Q: How does a binder grip a surface where small alanines, which offer only shallow nonpolar contact, lie among charged side chains that are costly to take out of water?

A: That is the problem at this site of helices and loops on RNA 2',3'-cyclic phosphodiesterase from Actinocorallia. Every structure and outcome here comes from a model's predictions, with no laboratory measurement behind it.

Q: The target is: MRLFAALIPPEEALDELAEALAPVRASWPGLRWLSRGLWHVTLAFYGELDEEALQRLLPGLEQAARGHALDLSLAGAGAFPRGSARSRVVWAGVEGELRALAELAEAAVAAGEAAGARQDPHRDYHAHLTVARSRVPRDLSRLTGHLSGFAGAPWTAGELHLVRSHHGTPRYESLERLPLGRPKAPRSEGPARTNAPRSE

The starting nanobody, numbered sequentially rather than by an antibody scheme, is: QVQLQESGGGLVQSGGSLRLSCAASRNSPILRFMGWYRQAPGNQRELVASIFLNGVIIYVDSVKGRFTISRDIAENTVYLQMNSLNPEDTAVYYCKGGVFVDDFWESYWGKGTQVTVSS

Predicted complex (target, then binder):
């Protein structure tokens, strides 16, 4: 089974994104625009796992999900590779509790590693929602510039999804929906809300 | 640049115990993630245990009940208490640390410490 862990924004947030994308999509019809049913924020990619590896994965994901629910919003856009005139991926940005989101993503990666999934041993996590791909490398900065003012309403990510990727229909199947746990008792230190949006 | 320094490796008889330590260099930010990985000859590096500042802990199944990960937040240090060691635990043990900086997760690796368990 080809598996990944993800957050799926609520329909209201996806409606806002679809509305923001509509004029841009009309202006760049040559890109491969992802259908709304494929929109997600990836936490970890596990690749091909068998049933035994899946059973080893689930306890680790349950541990990762013991973090708290995350307050997020969709905002802005960018391209991968970052800062390149030769990019292939267009994404919508994520704002809010980005430090906690990156920790959840790293915990989801660790759960996969504990299950025997092969992971890239050195990667930088950057939360995003892929909306389009280019068949050839191109300068996407004008496209992302049109989306720089997009700012969706805040929403709470309350569930981690374990998703199976298929070659056919449905393309994605949610195998597990793990509730993100309640916050632990507050410490005397204040929350760290130091994330700044990246416009690059 | 965060630098990680492992210590506490060595030779031990089967059934014995070791405690590994890993400290981040001075002036490092408080790491949000610290973890232990191991690599035996001819094998890929595997996770042993990980600990997050928010209290999340993940172990590989083969060490549950025998190994305990803990950390000293003020010293930016992670520990691995390894009990009931067997020859299959023989490997180079690596420390990994992670922090969130300017919207990106950054990870760092130590140079490793050898653990050898004789029968």
């Amino acid at each position: 089974m080809r598996l990944f862990a993800a957050l799926i924004p609520p329909e209201e947030a996806l409606d806002e994104l679809a509305e923001a994308l509509a004029p841009v999509r009309a202006s760049w019809p040559g890109l491969r625009w992802l259908s709304r049913g494929l929109w997600h924020v990836t936490l970890a990619f596990y690749g091909e796992l068998d049933e035994e590896a899946l059973q080893r994965l689930l306890p680790g994901l349950e541990q990762a999900a013991r973090g708290h629910a995350l307050d997020l919003s969709l905002a802005g856009a960018g391209a991968f590779p970052r800062g390149s005139a030769r990019s292939r991926v267009v994404w919508a940005g994520v704002e809010g509790e980005l430090r906690a989101l990156a920790e959840l993503a790293e915990a989801a990666v660790a759960a996969g590693e504990a299950a025997g999934a092969r992971q890239d041993p050195h990667r930088d996590y950057h939360a995003h929602l892929t909306v389009a791909r280019s068949r050839v490398p191109r300068d996407l900065s004008r496209l992302t510039g049109h989306l720089s003012g997009f700012a969706g309403a805040p929403w709470t990510a309350g569930e981690l999804h374990l998703v199976r990727s298929h070659h056919g229909t449905p393309r994605y199947e949610s195998l597990e929906r793990l509730p993100l746990g309640r916050p632990k008792a507050p410490r005397s230190e204040g929350p760290a809300r130091t994330n700044a949006p990246r416009s690059e | 640049q965060v630098q990680l320094q492992e210590s506490g490796g060595g030779l031990v008889q089967s059934g014995g115990s070791l405690r590994l330590s890993c400290a981040a260099s001075r002036n490092s930010p408080i790491l949000r993630f610290m973890g232990w990985y191991r690599q035996a000859p001819g094998n890929q590096r595997e996770l042993v245990a990980s600990i997050f500042l928010n209290g999340v802990i993940i172990y590989v199944d083969s060490v549950k009940g025998r190994f305990t990960i803990s950390r000293d937040i003020a010293e930016n240090t992670v520990y691995l208490q390894m009990n009931s060691l067997n020859p299959e635990d023989t490997a180079v043990y690596y420390c990994k640390g992670g922090v969130f900086v300017d919207d990106f997760w950054e990870s760092y690796w130590g140079k490793g410490t050898q653990v050898t368990v004789s029968s």

Each round alters the nanobody and is compared with the best design so far. What does p.Phe52Val do?

A: Phe52, in CDR2, rests on target Glu106 and Ala107. The variant is a far better predicted binder and is carried forward. Val52 meets target Glu103 instead, and binder Phe33 reaches target Ala110. The smaller side chain probably lets the nanobody settle against the helix.

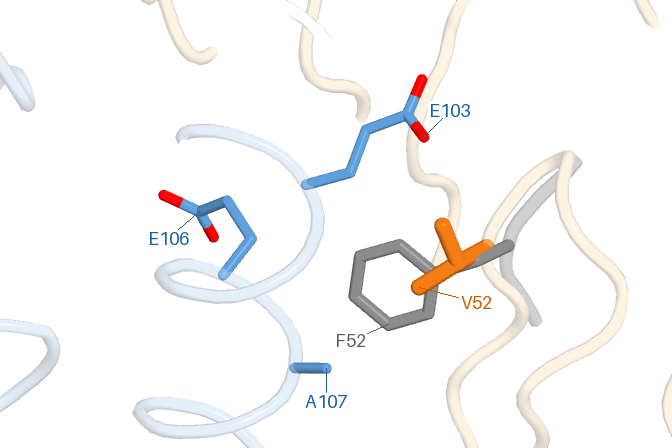
The p.Phe52Val substitution beside target Glu103, Glu106 and Ala107, with the old side chain gray, the new one orange and the target blue. Here and below, any dashes link polar atoms that lie close in one sampled model; the text goes by what most predictions agree on, which may be fewer bonds.

Q: What about p.Phe33Trp with p.Ile58Leu?

A: Phe33, in CDR1, touches target Glu106 and Ala110; Ile58, in CDR2, covers target Ala107, Ala110 and Ala111. The pair is strongly disfavored by the calculation. No reliable pose emerges. Added bulk or altered branching may fit this shallow surface badly.

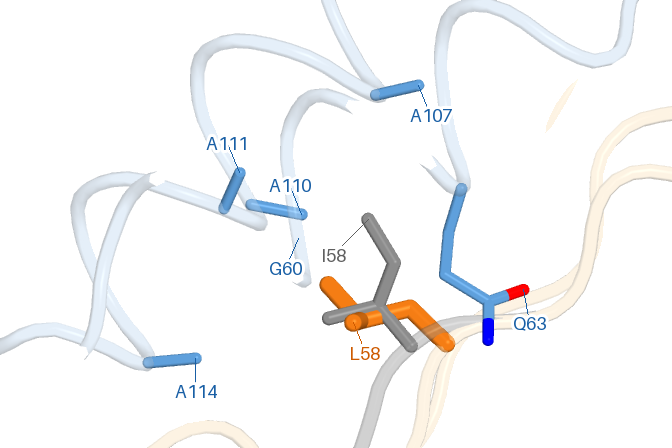
The p.Ile58Leu substitution near target Ala107, Ala110 and Ala111.

Q: And p.Arg32Ser with p.Phe33Leu?

A: Arg32, in CDR1, forms a salt bridge with target Glu103 but lies against the like-charged target Arg99; Phe33 is as before. The score is essentially unchanged, so neither is kept. Ser32 hydrogen-bonds to Glu103, while Leu33 retains only Glu106. Relief from repulsion may offset the lost contacts.

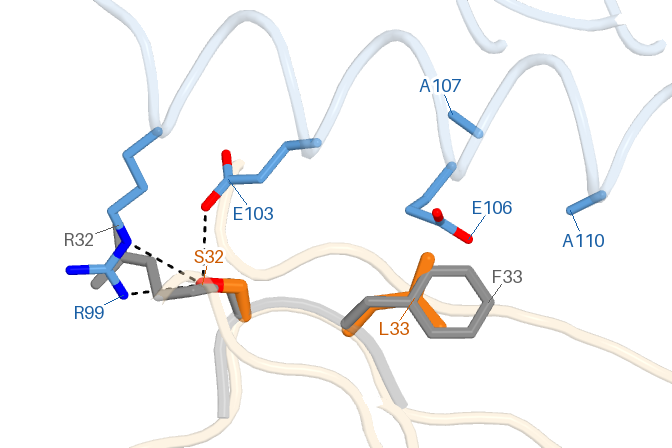
The p.Arg32Ser and p.Phe33Leu substitutions near target Arg99, Glu103 and Glu106.

Q: How do p.Ile57Ala and p.Phe104Asp fare?

A: Ile57, in CDR2, grazes target Gln63; Phe104, in CDR3, lies against target Arg82 and His126. The variant is far inferior by the score. Its placement is uncertain. Trading a nonpolar ring for a charge could be costly, though either substitution may be responsible.

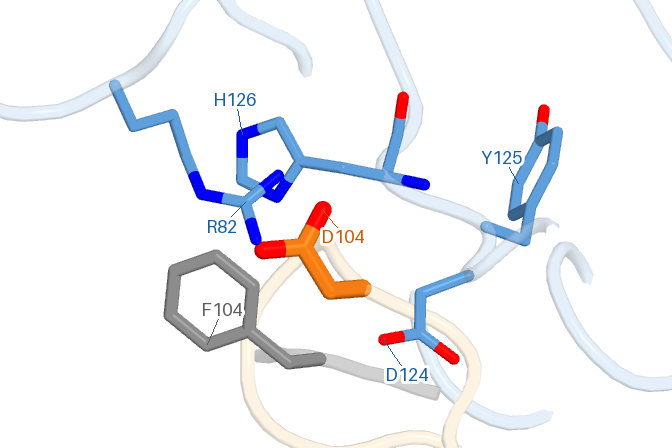
The p.Phe104Asp substitution, overlaid on the earlier pose, near target Arg82, Asp124 and His126.

Q: What of p.Arg32Ile with p.Phe33Tyr?

A: Arg32 still contacts target Arg99 and Glu103, and Phe33 target Glu106 and Ala110. This is a much poorer predicted binder. Ile32 touches both old partners without the salt bridge, Tyr33 loses Ala110, and CDR3 loses some helix packing. Together they may unsettle the neighboring loop.

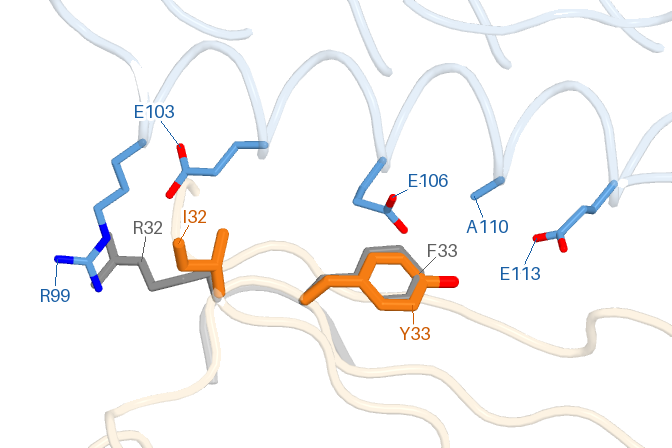
The p.Arg32Ile and p.Phe33Tyr substitutions near target Arg99, Glu103 and Glu106.

Q: What happens with p.Ser107Arg?

A: Ser107, in CDR3, only brushes target Glu106. The calculation has no real preference, so serine stays. Arg107 pairs with Glu106 and hydrogen-bonds to the backbone of target Arg123, but binder Trp105 loses its hydrogen bond to Glu106. Gains and losses seem to cancel.

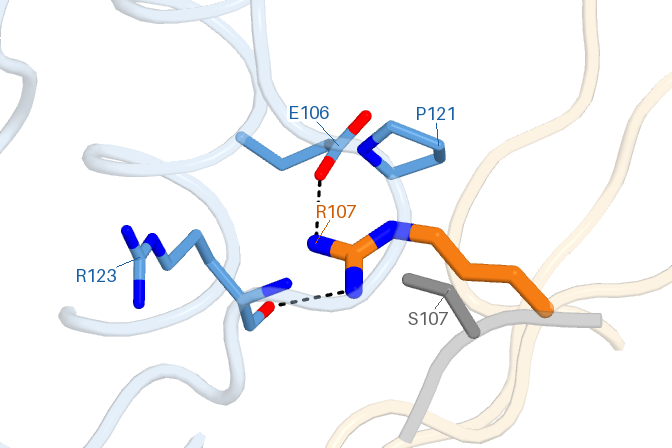
The p.Ser107Arg substitution near target Glu106 and Arg123.

Q: And p.Lys96His with p.Phe104Tyr?

A: Lys96, in CDR3, forms a salt bridge with target Glu106, and Phe104 leans on target Arg82 and His126. The pair is heavily disfavored by the calculation. The model cannot place it confidently, leaving the lost charge and the added hydroxyl both suspect.

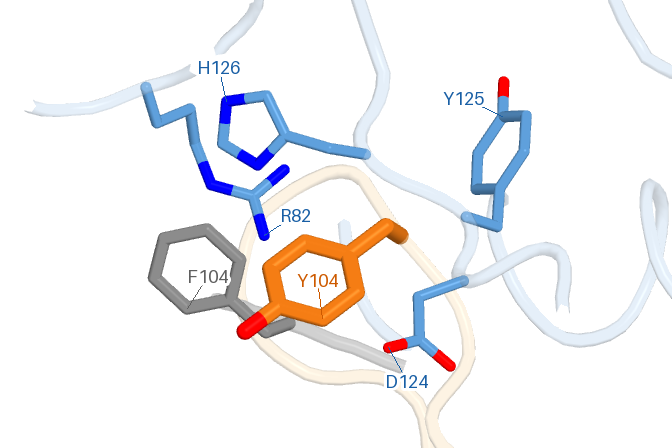
The p.Phe104Tyr substitution, overlaid on the earlier pose, near target Arg82, Asp124 and His126.

Q: Suppose p.Trp105Thr accompanies p.Ser107Arg?

A: Trp105, in CDR3, spans target Ala102, Glu103, Glu106 and Tyr125, bonding backbone to backbone with Tyr125; Ser107 brushes Glu106. The variant is superior by the score, and both are kept. Thr105 preserves the backbone bond, Arg107 bonds to target Arg123's backbone, and binder Asn54 and Asp103 gain hydrogen bonds to target Glu103 and His126, respectively. Since Arg107 alone made no difference, replacing the indole probably helps, at least in its company.

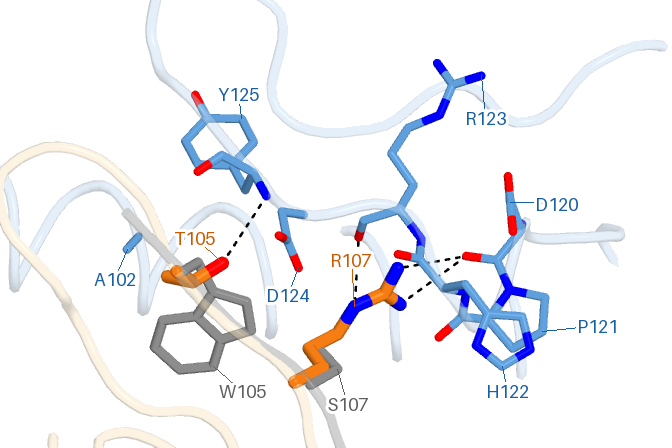
The p.Trp105Thr and p.Ser107Arg substitutions near target Ala102, Arg123 and Tyr125.

Q: What about p.Leu53Lys with p.Val101Arg?

A: Leu53, in CDR2, skims target Glu103; Val101, in CDR3, has no lasting contact. Predicted binding is about the same, and neither is adopted. Neither new charge finds a firm partner, so both likely remain in water.

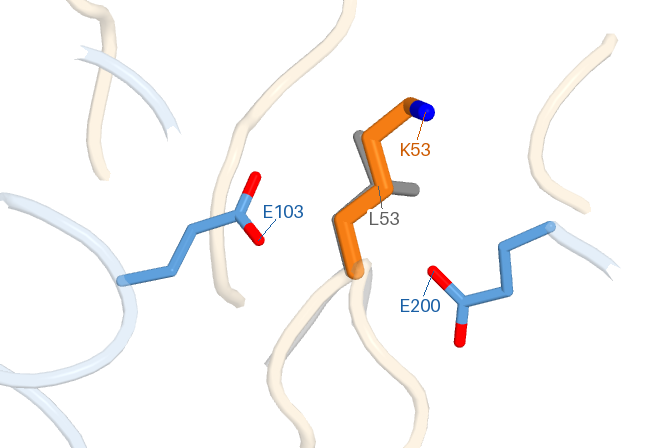
The p.Leu53Lys substitution with target Glu103 and Glu200.

Q: And p.Ser28Leu?

A: Ser28, in CDR1, makes no consistent target contact. The variant is a far poorer predicted binder. Leu28 makes none either, yet binder Arg32 loses its packing and Asn54 its hydrogen bond. A change in loop shape is a plausible indirect cause.

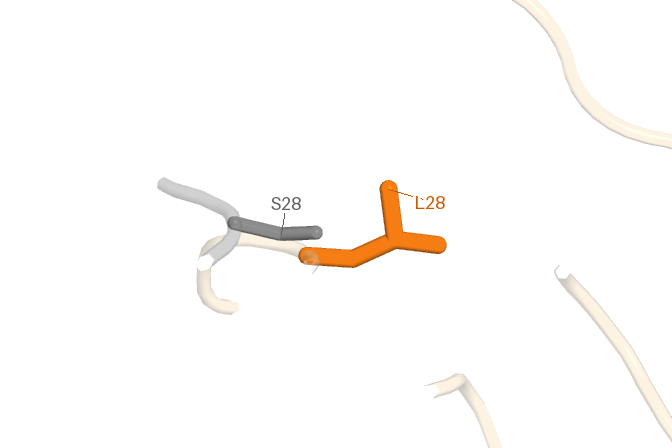
The p.Ser28Leu substitution, with no target residue close enough to draw.

Q: How about p.Arg32Ile with p.Phe104Ile?

A: Arg32 sits by target Arg99 and Glu103, while Phe104 now touches target Asp124 and His126. The pair is favored by the calculation and joins the best design so far. Ile32 contacts target Ala102 and Glu103, Ile104 adds target Arg82, and the framework reaches target Gln119. Less repulsion and a snugger loop may contribute, but Ile32 also appeared in a much poorer variant, so context seems to matter.

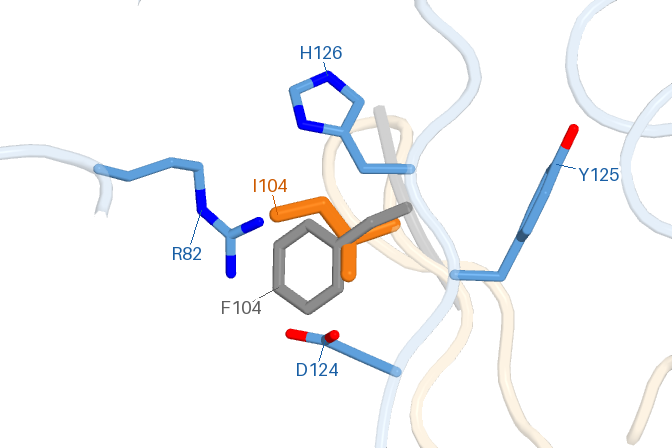
The p.Phe104Ile substitution near target Arg82, Asp124 and His126.

Q: What do p.Ile51Ala and p.Asp103Ser do?

A: Ile51, in CDR2, has no regular target contact; Asp103, in CDR3, rests on target Leu98. The score hardly moves, and both are dropped. Ala51 still makes no contact and Ser103 touches only lightly, suggesting that neither original side chain is essential.

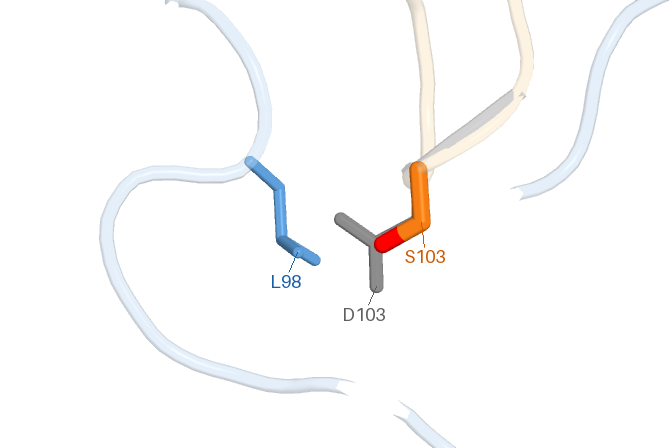
The p.Asp103Ser substitution near target Leu98.

Q: And p.Gly55Arg with p.Tyr59His?

A: Both lie in CDR2, where Gly55 has no stable contact and Tyr59 grazes target Ala114. The variant is inferior by the score. His59 still grazes Ala114, and Arg55 gains a salt bridge to target Glu103, but binder Asn54 loses its hold there. Arginine may displace it, or the turn may need glycine's flexibility.

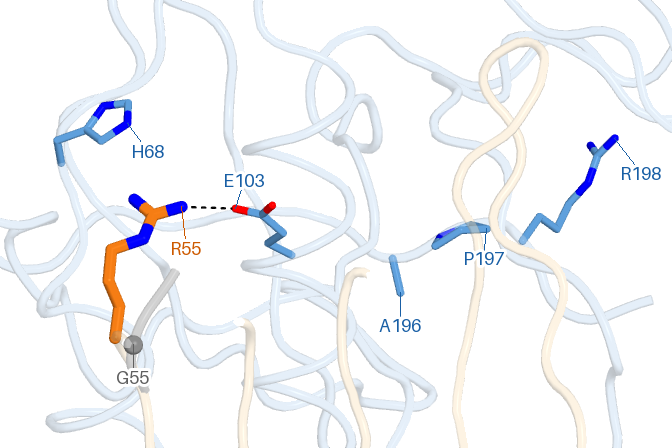
The p.Gly55Arg substitution with target His68, Glu103 and Arg198.

Q: What about p.Phe33Tyr with p.Tyr108Val?

A: Phe33 now touches only target Glu106; Tyr108, in CDR3, skims target Arg123. The result is a comparable predicted binder and is set aside. Tyr33 adds target Ala110, while Val108 loses contact. Tyrosine thus seems tolerable at 33 in this setting, even beside Ile32.

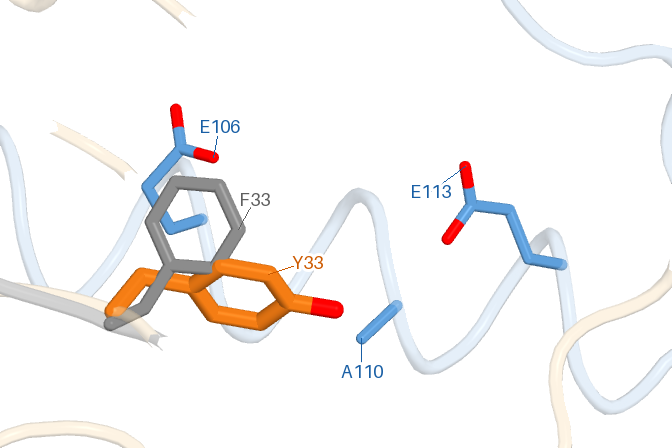
The p.Phe33Tyr substitution near target Glu106, Ala110 and Glu113.

Q: And p.Ile104Leu?

A: Ile104 contacts target Arg82, Asp124 and His126. The calculation rates the two about equally, so isoleucine stays. Leu104 keeps only Asp124, but binder Asp103 takes up Arg82 and His126, apparently compensating.

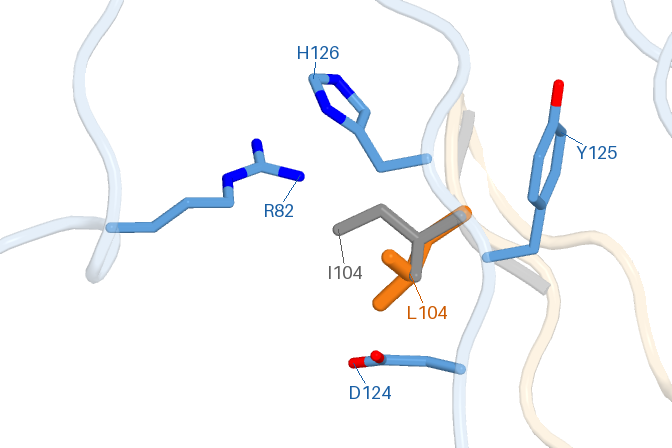
The p.Ile104Leu substitution near target Arg82, Asp124 and His126.

Q: What does p.Phe100Arg do?

A: Phe100, in CDR3, covers target Leu98, Arg99 and Ala102. The variant is level by the score and is not retained. Arg100 touches only Ala102; the contacts do not explain why that costs so little.

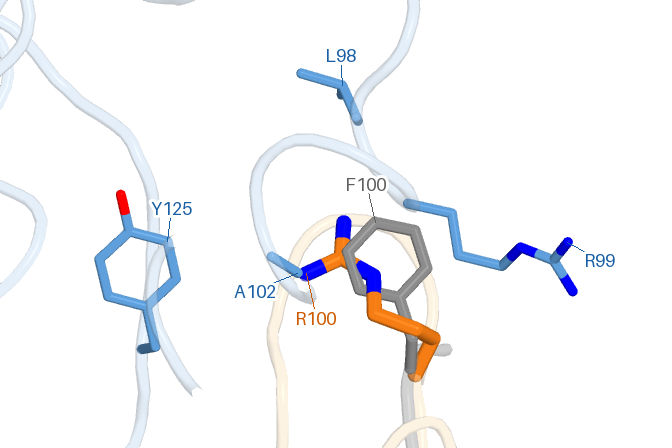
The p.Phe100Arg substitution near target Leu98, Arg99 and Ala102.

Q: How do p.Lys96Arg and p.Thr105Met fare?

A: Lys96 now pairs with target Glu113; Thr105 touches target Glu106 and bonds to target Tyr125's backbone. Predicted binding barely changes, so neither is kept. Arg96 loses the salt bridge, while Met105 preserves the backbone bond and adds packing on Tyr125, perhaps an even trade.

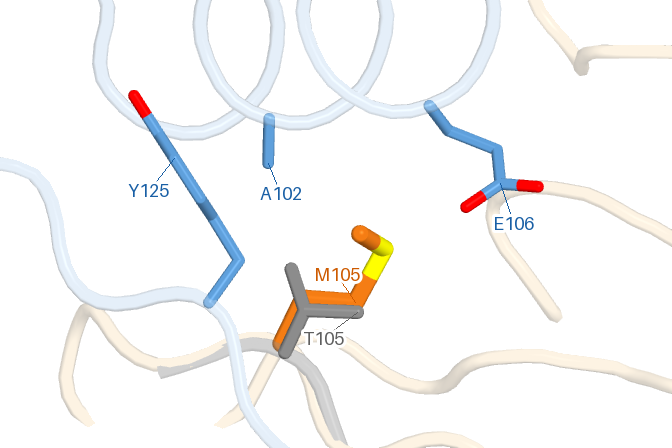
The p.Thr105Met substitution near target Ala102, Glu106 and Tyr125.

Q: And p.Ile32Ser with p.Asn54Ser?

A: Ile32 rests on target Ala102 and Glu103; Asn54, in CDR2, lies against Glu103 with a backbone hydrogen bond. The pair is disfavored by the calculation. Ser54 keeps that bond, but both serines give up packing, and the framework loses target Gln119. Serine at 32 was tolerated earlier, so the combined loss may be what matters.

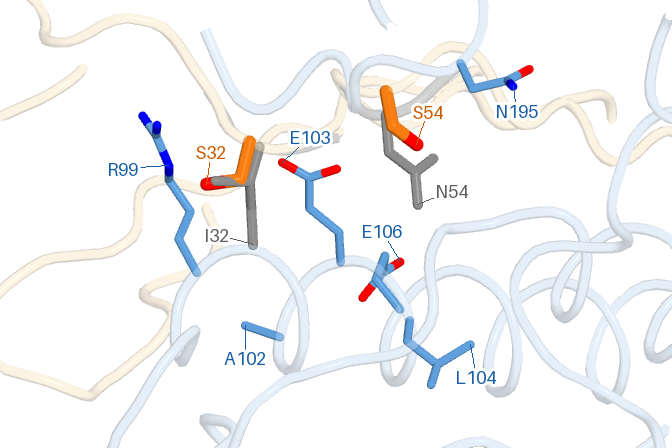
The p.Ile32Ser and p.Asn54Ser substitutions near target Arg99, Ala102 and Glu103.

Q: Which design is best overall?

A: The one carrying p.Arg32Ile, p.Phe52Val, p.Phe104Ile, p.Trp105Thr and p.Ser107Arg. It is a far better predicted binder than the start, with a confidently modelled interface.

Its sequence is: QVQLQESGGGLVQSGGSLRLSCAASRNSPILIFMGWYRQAPGNQRELVASIVLNGVIIYVDSVKGRFTISRDIAENTVYLQMNSLNPEDTAVYYCKGGVFVDDITERYWGKGTQVTVSS

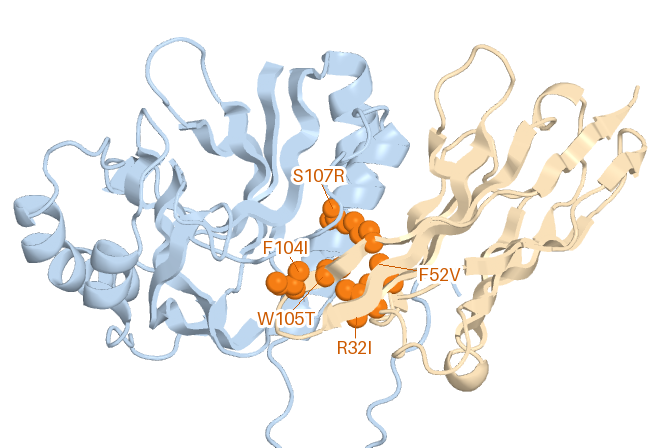
The final complex, with the target pale blue, the binder pale orange and side chains that differ from the start as orange spheres.

Q: What does this target want from a binder?

A: The predictions favor modestly sized nonpolar side chains against the helices. Binder Val52 is the clearest case, with Ile32, Leu47, Val56 and Ile58 also covering target alanines. Along the target loop, they favor an aliphatic residue at binder position 104, and threonine or methionine at 105, whose backbone bonds to target Tyr125. Polar contacts complete the interface: binder Tyr37 and Lys96 meet target Glu113, binder Asn54 meets target Glu103, and binder Arg107 pairs with target Glu106 and Asp120.

They argue against large rings at binder positions 52 and 105, against leucine at 28, and against assuming that an extra salt bridge helps. Tryptophan at 33, aspartate or tyrosine at 104 and arginine at 55 also warrant caution, though each appears only alongside another substitution.